How can a small helical protein grip a surface that mixes aromatic and aliphatic side chains with acids, amides and hydroxyls? It must cover the greasy parts while giving partners to the polar groups it takes out of water. The target here is a DUF4274 domain-containing protein from Gammaproteobacteria, and the binder has 68 residues.

Target: MTLFIHVPRDATPETLWHMCLDYNWDDGFAFPQAIADHPNCDLAVALELFWLSNAISIYLGEVSNGAYNADWRCFCSSITQRILSGHYVQGATSFQVPLTKVQIYKYRKLGVPSLLLGGSWSV

Starting binder: MTAEEREAFERLADRLVDEAPERFPGRSFPSILKEFRRIAREHGFRDVRSSFAVAQRIARRLERELAR

Predicted starting complex, target first:
């Protein structure tokens, strides 16, 4: 199968968000990277990519290194660095982290920046 | 979620973690999370906020298979 990575140039942040949710990530990281590189990718979309990829596990050093997961580690490191360096701007929508309050509290105690957790929100 | 509902959710989670090599061979984390949420909703669970942690458990189980 020839994989055509196409993200419309005029895709809104909401469209990009739906695309990252609908995409079959078993097909690799080229399409998620195209979303992350898109000029309309805002902070909410970038945070969705961060959490969908389980980048938090790489951020916390909980993952073994190997050739088998190099593409994943590369994607996660890139999106994390971009978020934390302020590459993405906050758009009209807010991000809701897909975690319980207990899990959010636990990550904060481990030193996870509030930016990755989307500020103060609940449930 | 009631205590009974939480116990049932954890039993489902435990089963899927145990069955992970058979159910999720070669699956990416987002696919694992999406599939687990679908299964949980099919079993009648409406509050799936704990699904992220379950998907992490599944992914770790699969990683142990690859590390052998």
């Amino acid at each position: 199968m020839t994989l055509f990575i196409h993200v419309p140039r005029d895709a809104t942040p909401e469209t990009l968000w739906h695309m990252c949710l609908d995409y079959n990530w078993d097909d690799g990281f080229a399409f998620p990277q195209a979303i992350a590189d898109h000029p309309n990718c805002d902070l909410a979309v970038a945070l969705e990519l961060f959490w969908l990829s389980n980048a938090i596990s790489i951020y916390l050093g909980e993952v073994s290194n190997g050739a088998y997961n190099a593409d994943w580690r590369c994607f996660c490191s890139s999106i994390t660095q971009r978020i934390l360096s302020g590459h993405y701007v906050q758009g009209a929508t807010s991000f809701q982290v897909p975690l319980t309050k207990v899990q959010i509290y636990k990550y904060r105690k481990l030193g996870v920046p509030s930016l990755l957790l989307g500020g103060s929100w609940s449930v | 979620m009631t205590a009974e509902e939480r116990e049932a959710f954890e039993r489902l989670a435990d089963r899927l973690v145990d069955e992970a090599p058979e159910r999720f061979p070669g699956r990416s984390f987002p696919s694992i999370l999406k599939e687990f949420r679908r299964i949980a909703r099919e079993h009648g669970f409406r509050d799936v906020r704990s699904s992220f942690a379950v998907a992490q458990r599944i992914a770790r189980r699969l990683e142990r298979e690859l590390a052998r």

The structures are predicted, and every effect on binding is a model's judgment of the interface, not a measurement. Each mutant is made from, and compared with, the best binder so far, called the template.

Problem. What do L33R in helix 2 and E63D in helix 3 do together?

Solution. The mutant scores above the start and becomes the template. R33 trades a faint contact with target L52 for one with target P98. E63 hydrogen-bonds to target Y68 and the backbone of target S64; the shorter D63 bonds to Y68 and the S64 side chain. That fit may help, but neither mutation is isolated.

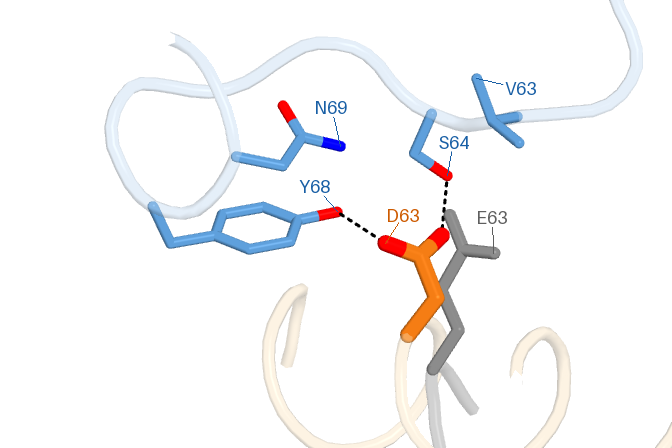
E63D beside target S64 and Y68, with the old side chain gray, the new one orange and the target's residues blue. Dashes in these pictures mark polar contacts in a single prediction; the description keeps to bonds found in a majority of the models.

Problem. How does S28L, in the loop before helix 2, fare?

Solution. It is computed to be unfavorable. Leucine keeps the backbone hydrogen bond to target D26 and packs against target F29, but has no hydroxyl to offer D26. Packing on target W25 goes too, as does binder P30's contact with target L52. A small polar residue seems to fit better.

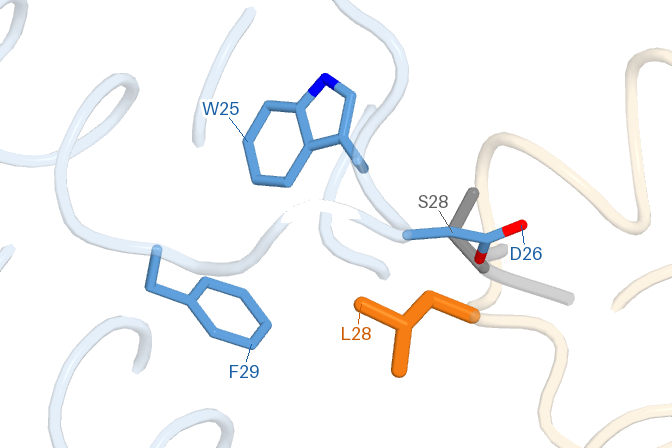
S28L with target W25, D26 and F29.

Problem. What follows from F29H in helix 2 with D63V?

Solution. The mutant is far less likely to bind, by the model, which cannot place it confidently. The template's F29 rests on target N54, and valine cannot reproduce D63's hydrogen bonds to target S64 and Y68. Either change could be responsible.

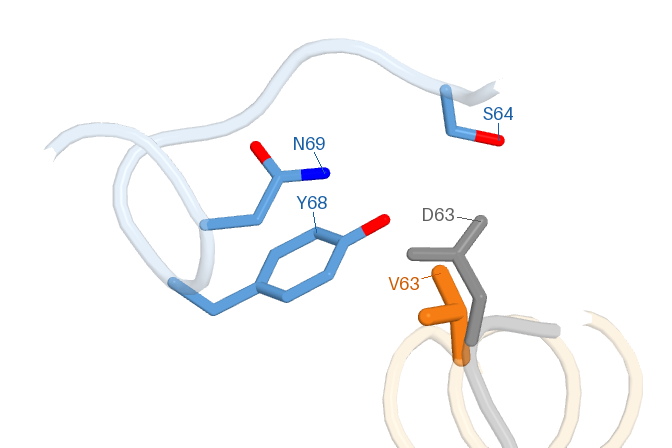
D63V laid onto the earlier pose, near target S64, Y68 and N69.

Problem. What is the effect of A59Q in helix 3?

Solution. It is predicted to be advantageous and joins the template. Alanine makes no steady contact, whereas glutamine reaches far enough to hydrogen-bond to target N54 and lie against target W72. Binder F29 also gains packing on target S53. These additions apparently outweigh a lost salt bridge between binder R60 and target E62.

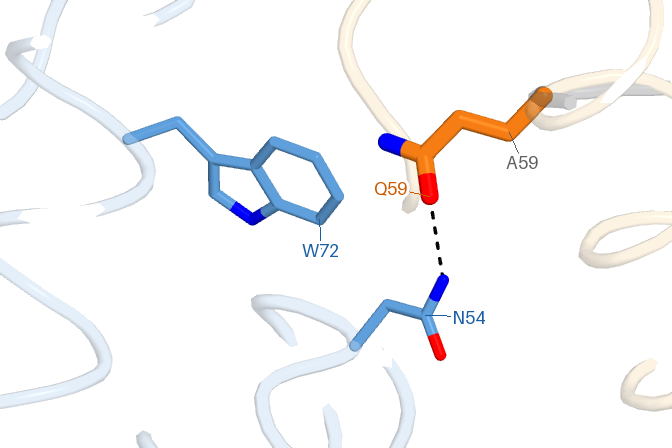
A59Q with target N54 and W72.

Problem. How does the loop mutation P25R combine with L66A in helix 3?

Solution. The pair scores below the template. Position 25 has no steady target contact either way, and A66 still packs on target Y68. Alanine may cover that ring less well, or losing proline may loosen the loop.

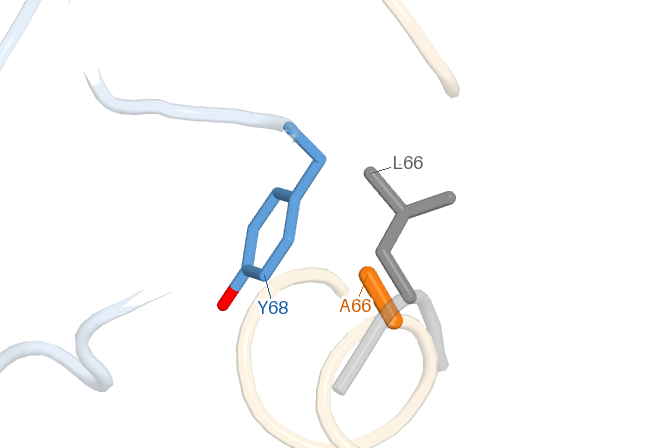
L66A beside target Y68.

Problem. What happens with S31A in helix 2?

Solution. The model rates this mutant less likely to bind. Serine hydrogen-bonds to target D26, while alanine only grazes it. Since the mutation removes just a hydroxyl, that bond probably matters.

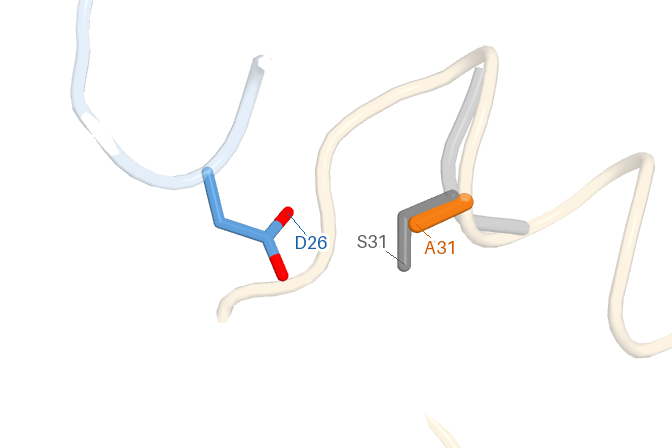
S31A beside target D26.

Problem. What do F52L and D63I, both in helix 3, do?

Solution. They are predicted to be severely damaging. L52 of the binder keeps phenylalanine's contacts with target W51 and L99 but misses I56 and P98. I63 packs on target V63, Y68 and W72 in place of aspartate's hydrogen bonds. Binder R60 regains its salt bridge to target E62, but binder R27, S28 and S31 lose polar links to target D26. The whole interface appears to shift, and blame cannot be divided.

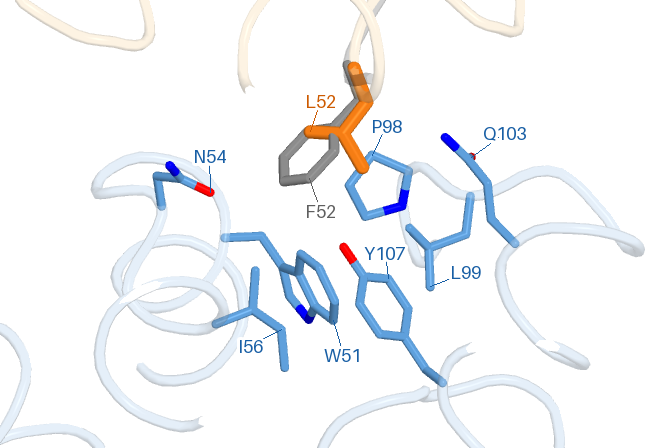
F52L among target W51, I56, P98 and L99.

Problem. How does S31E with Q59T compare?

Solution. It scores far below the template. E31 packs on target N24 and D26 and bonds to the backbone of target W25, but replaces a hydrogen bond to D26 with a like charge that probably repels it. The shorter T59 loses target N54 and W72, and binder F29 leaves target S53. Both mutations may contribute.

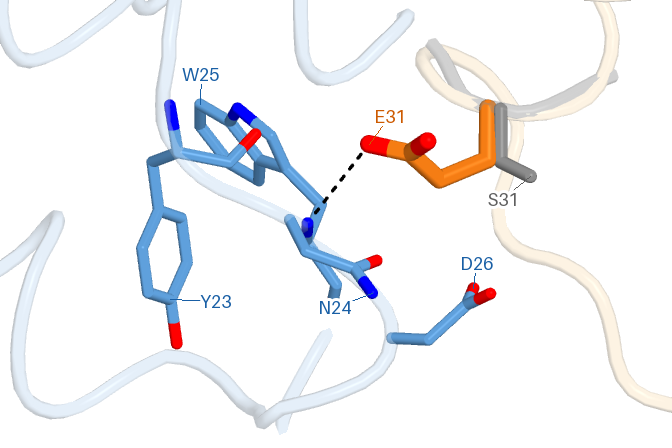
S31E with target N24, W25 and D26.

Problem. What comes of R27K in the loop together with F29L?

Solution. The pair is computed to be highly unfavorable, and no reliable pose emerges. In the template, R27 forms a salt bridge with target D26, and F29 packs on target S53 and N54. Lysine keeps the charge and leucine the hydrophobicity, so the shape of one or both original side chains may matter.

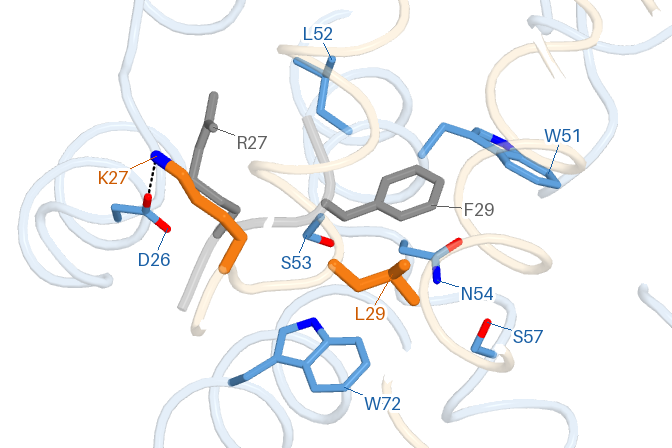
F29L and R27K near target D26, S53 and N54.

Problem. What about S31K with Q56Y in helix 3?

Solution. By the model, binding is much less likely, and the binder's placement is uncertain. Lysine could complement target D26 in charge, but is much longer than serine. Tyrosine replaces an amide that hydrogen-bonds to target N54 and Y107. Crowding at either spot is plausible.

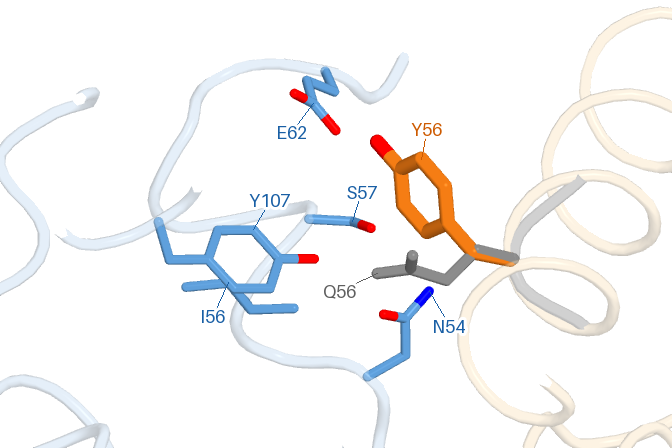
Q56Y laid onto the earlier pose, near target N54 and Y107.

Problem. How do P30A and R37L, both in helix 2, fare?

Solution. They are computed to be favorable, and both enter the template. A30 keeps proline's packing on target W25 but not on target L52, and position 37 has no steady target contact before or after. The contacts do not explain the gain.

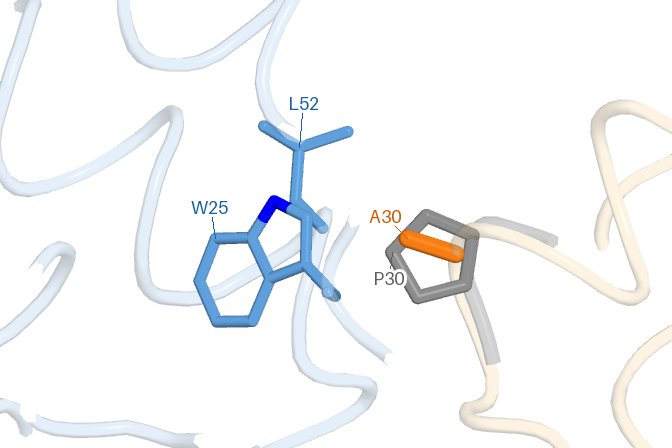
P30A with target W25 and L52.

Problem. What does R60A in helix 3 do?

Solution. It is predicted to be very damaging, although neither side chain steadily touches the target. Elsewhere, binder R27 loses its salt bridge to target D26, S28 its bond to that residue's backbone, and D63 a bond to target S64. Arginine may support the pose indirectly, perhaps through its charge.

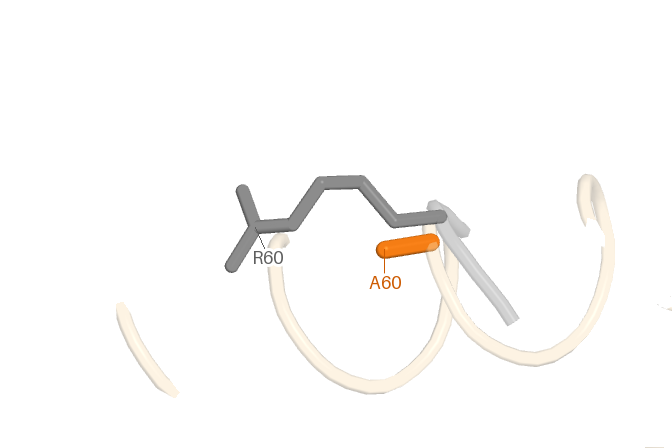
R60A, with no target residue close enough to be drawn.

Problem. What if R60A is paired with L66A?

Solution. The mutant scores far below the template, with no dependable pose. R60A alone could account for a large drop, so this says little about trimming the leucine that lies on target Y68.

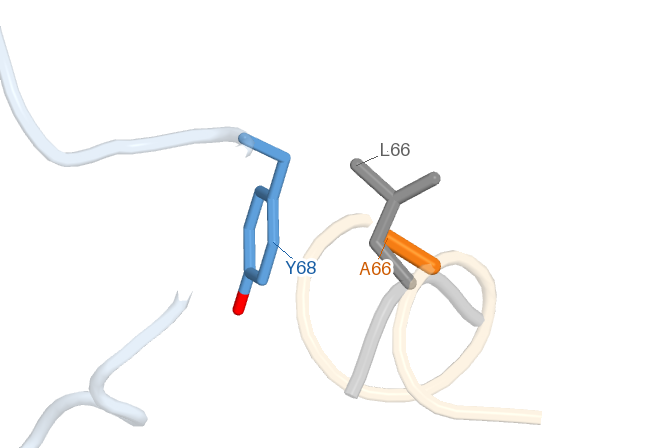
L66A laid onto the earlier pose, beside target Y68.

Problem. And if R60A is paired with S50A, also in helix 3?

Solution. This is computed to be strongly unfavorable, again without a trustworthy placement. The template's S50 only brushes target T100, leaving R60A the likelier cause.

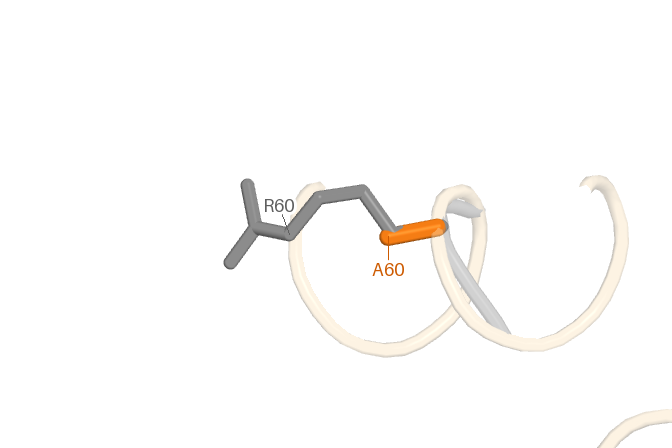
R60A laid onto the earlier pose, with no target residue near enough to show.

Problem. What results from V48A, in the loop before helix 3, with L66A?

Solution. The mutant is less likely to bind, by the model. Position 48 makes no steady contact, and A66 still touches target Y68. Binder R49 gains packing on target P98, L99 and T100, while D63 loses hydrogen bonds to target S64 and Y68, suggesting a tilt of helix 3. Every L66A mutant falls short, though none tests it alone.

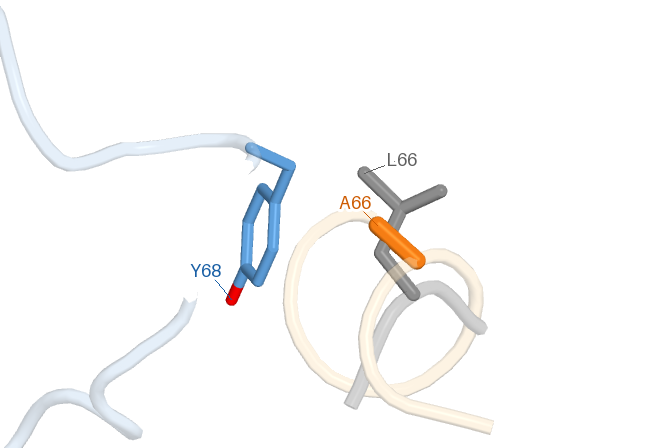
L66A next to target Y68.

Problem. What does S50A do by itself?

Solution. It is predicted to be tolerated, scoring about level with the template, which stays unchanged. Both side chains just skim target T100, so the hydroxyl seems dispensable. This supports blaming R60A for their joint result.

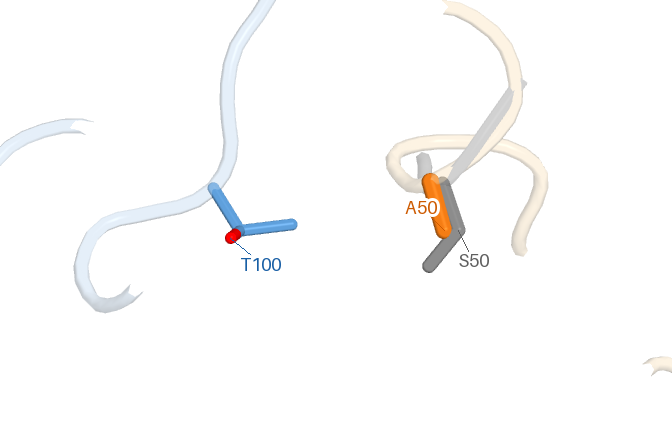
S50A beside target T100.

The best design carries L33R, P30A, R37L, A59Q and E63D. It scores far above the start, with a confidently predicted interface.

Final binder: MTAEEREAFERLADRLVDEAPERFPGRSFASIRKEFLRIAREHGFRDVRSSFAVAQRIQRRLDRELAR

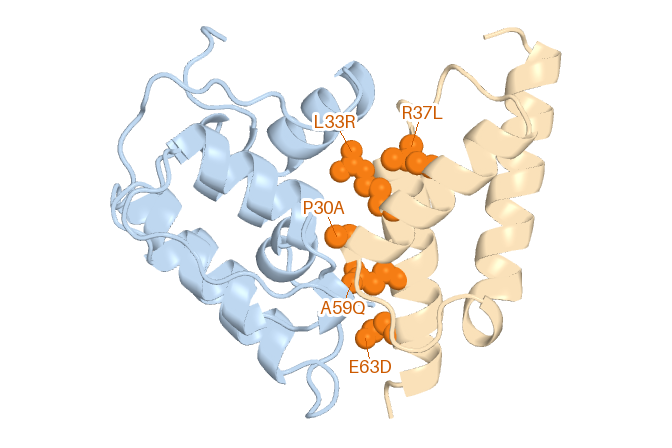
The final complex, with the target pale blue, the binder pale orange and the side chains that differ from the start as orange spheres.

The predictions favor surrounding target D26 with the binder's R27 and small hydroxyl-bearing residues at 28 and 31, while A30 suffices against target W25. They favor glutamines at binder positions 56 and 59 to share target N54 and reach Y107 and W72, and aspartate at 63 for target S64 and Y68. The favored packing comes from binder F29 on target S53 and N54, F52 on target W51, I56, P98 and L99, and L66 on target Y68, although the evidence for these, and for R27, Q56 and D63, comes from paired mutations.

The predictions argue against replacing either serine at 28 or 31 with a nonpolar residue and, less directly, against long charged side chains at 31 or hydrophobic ones at 63. They also favor keeping binder R60, even though it has no steady partner on the target.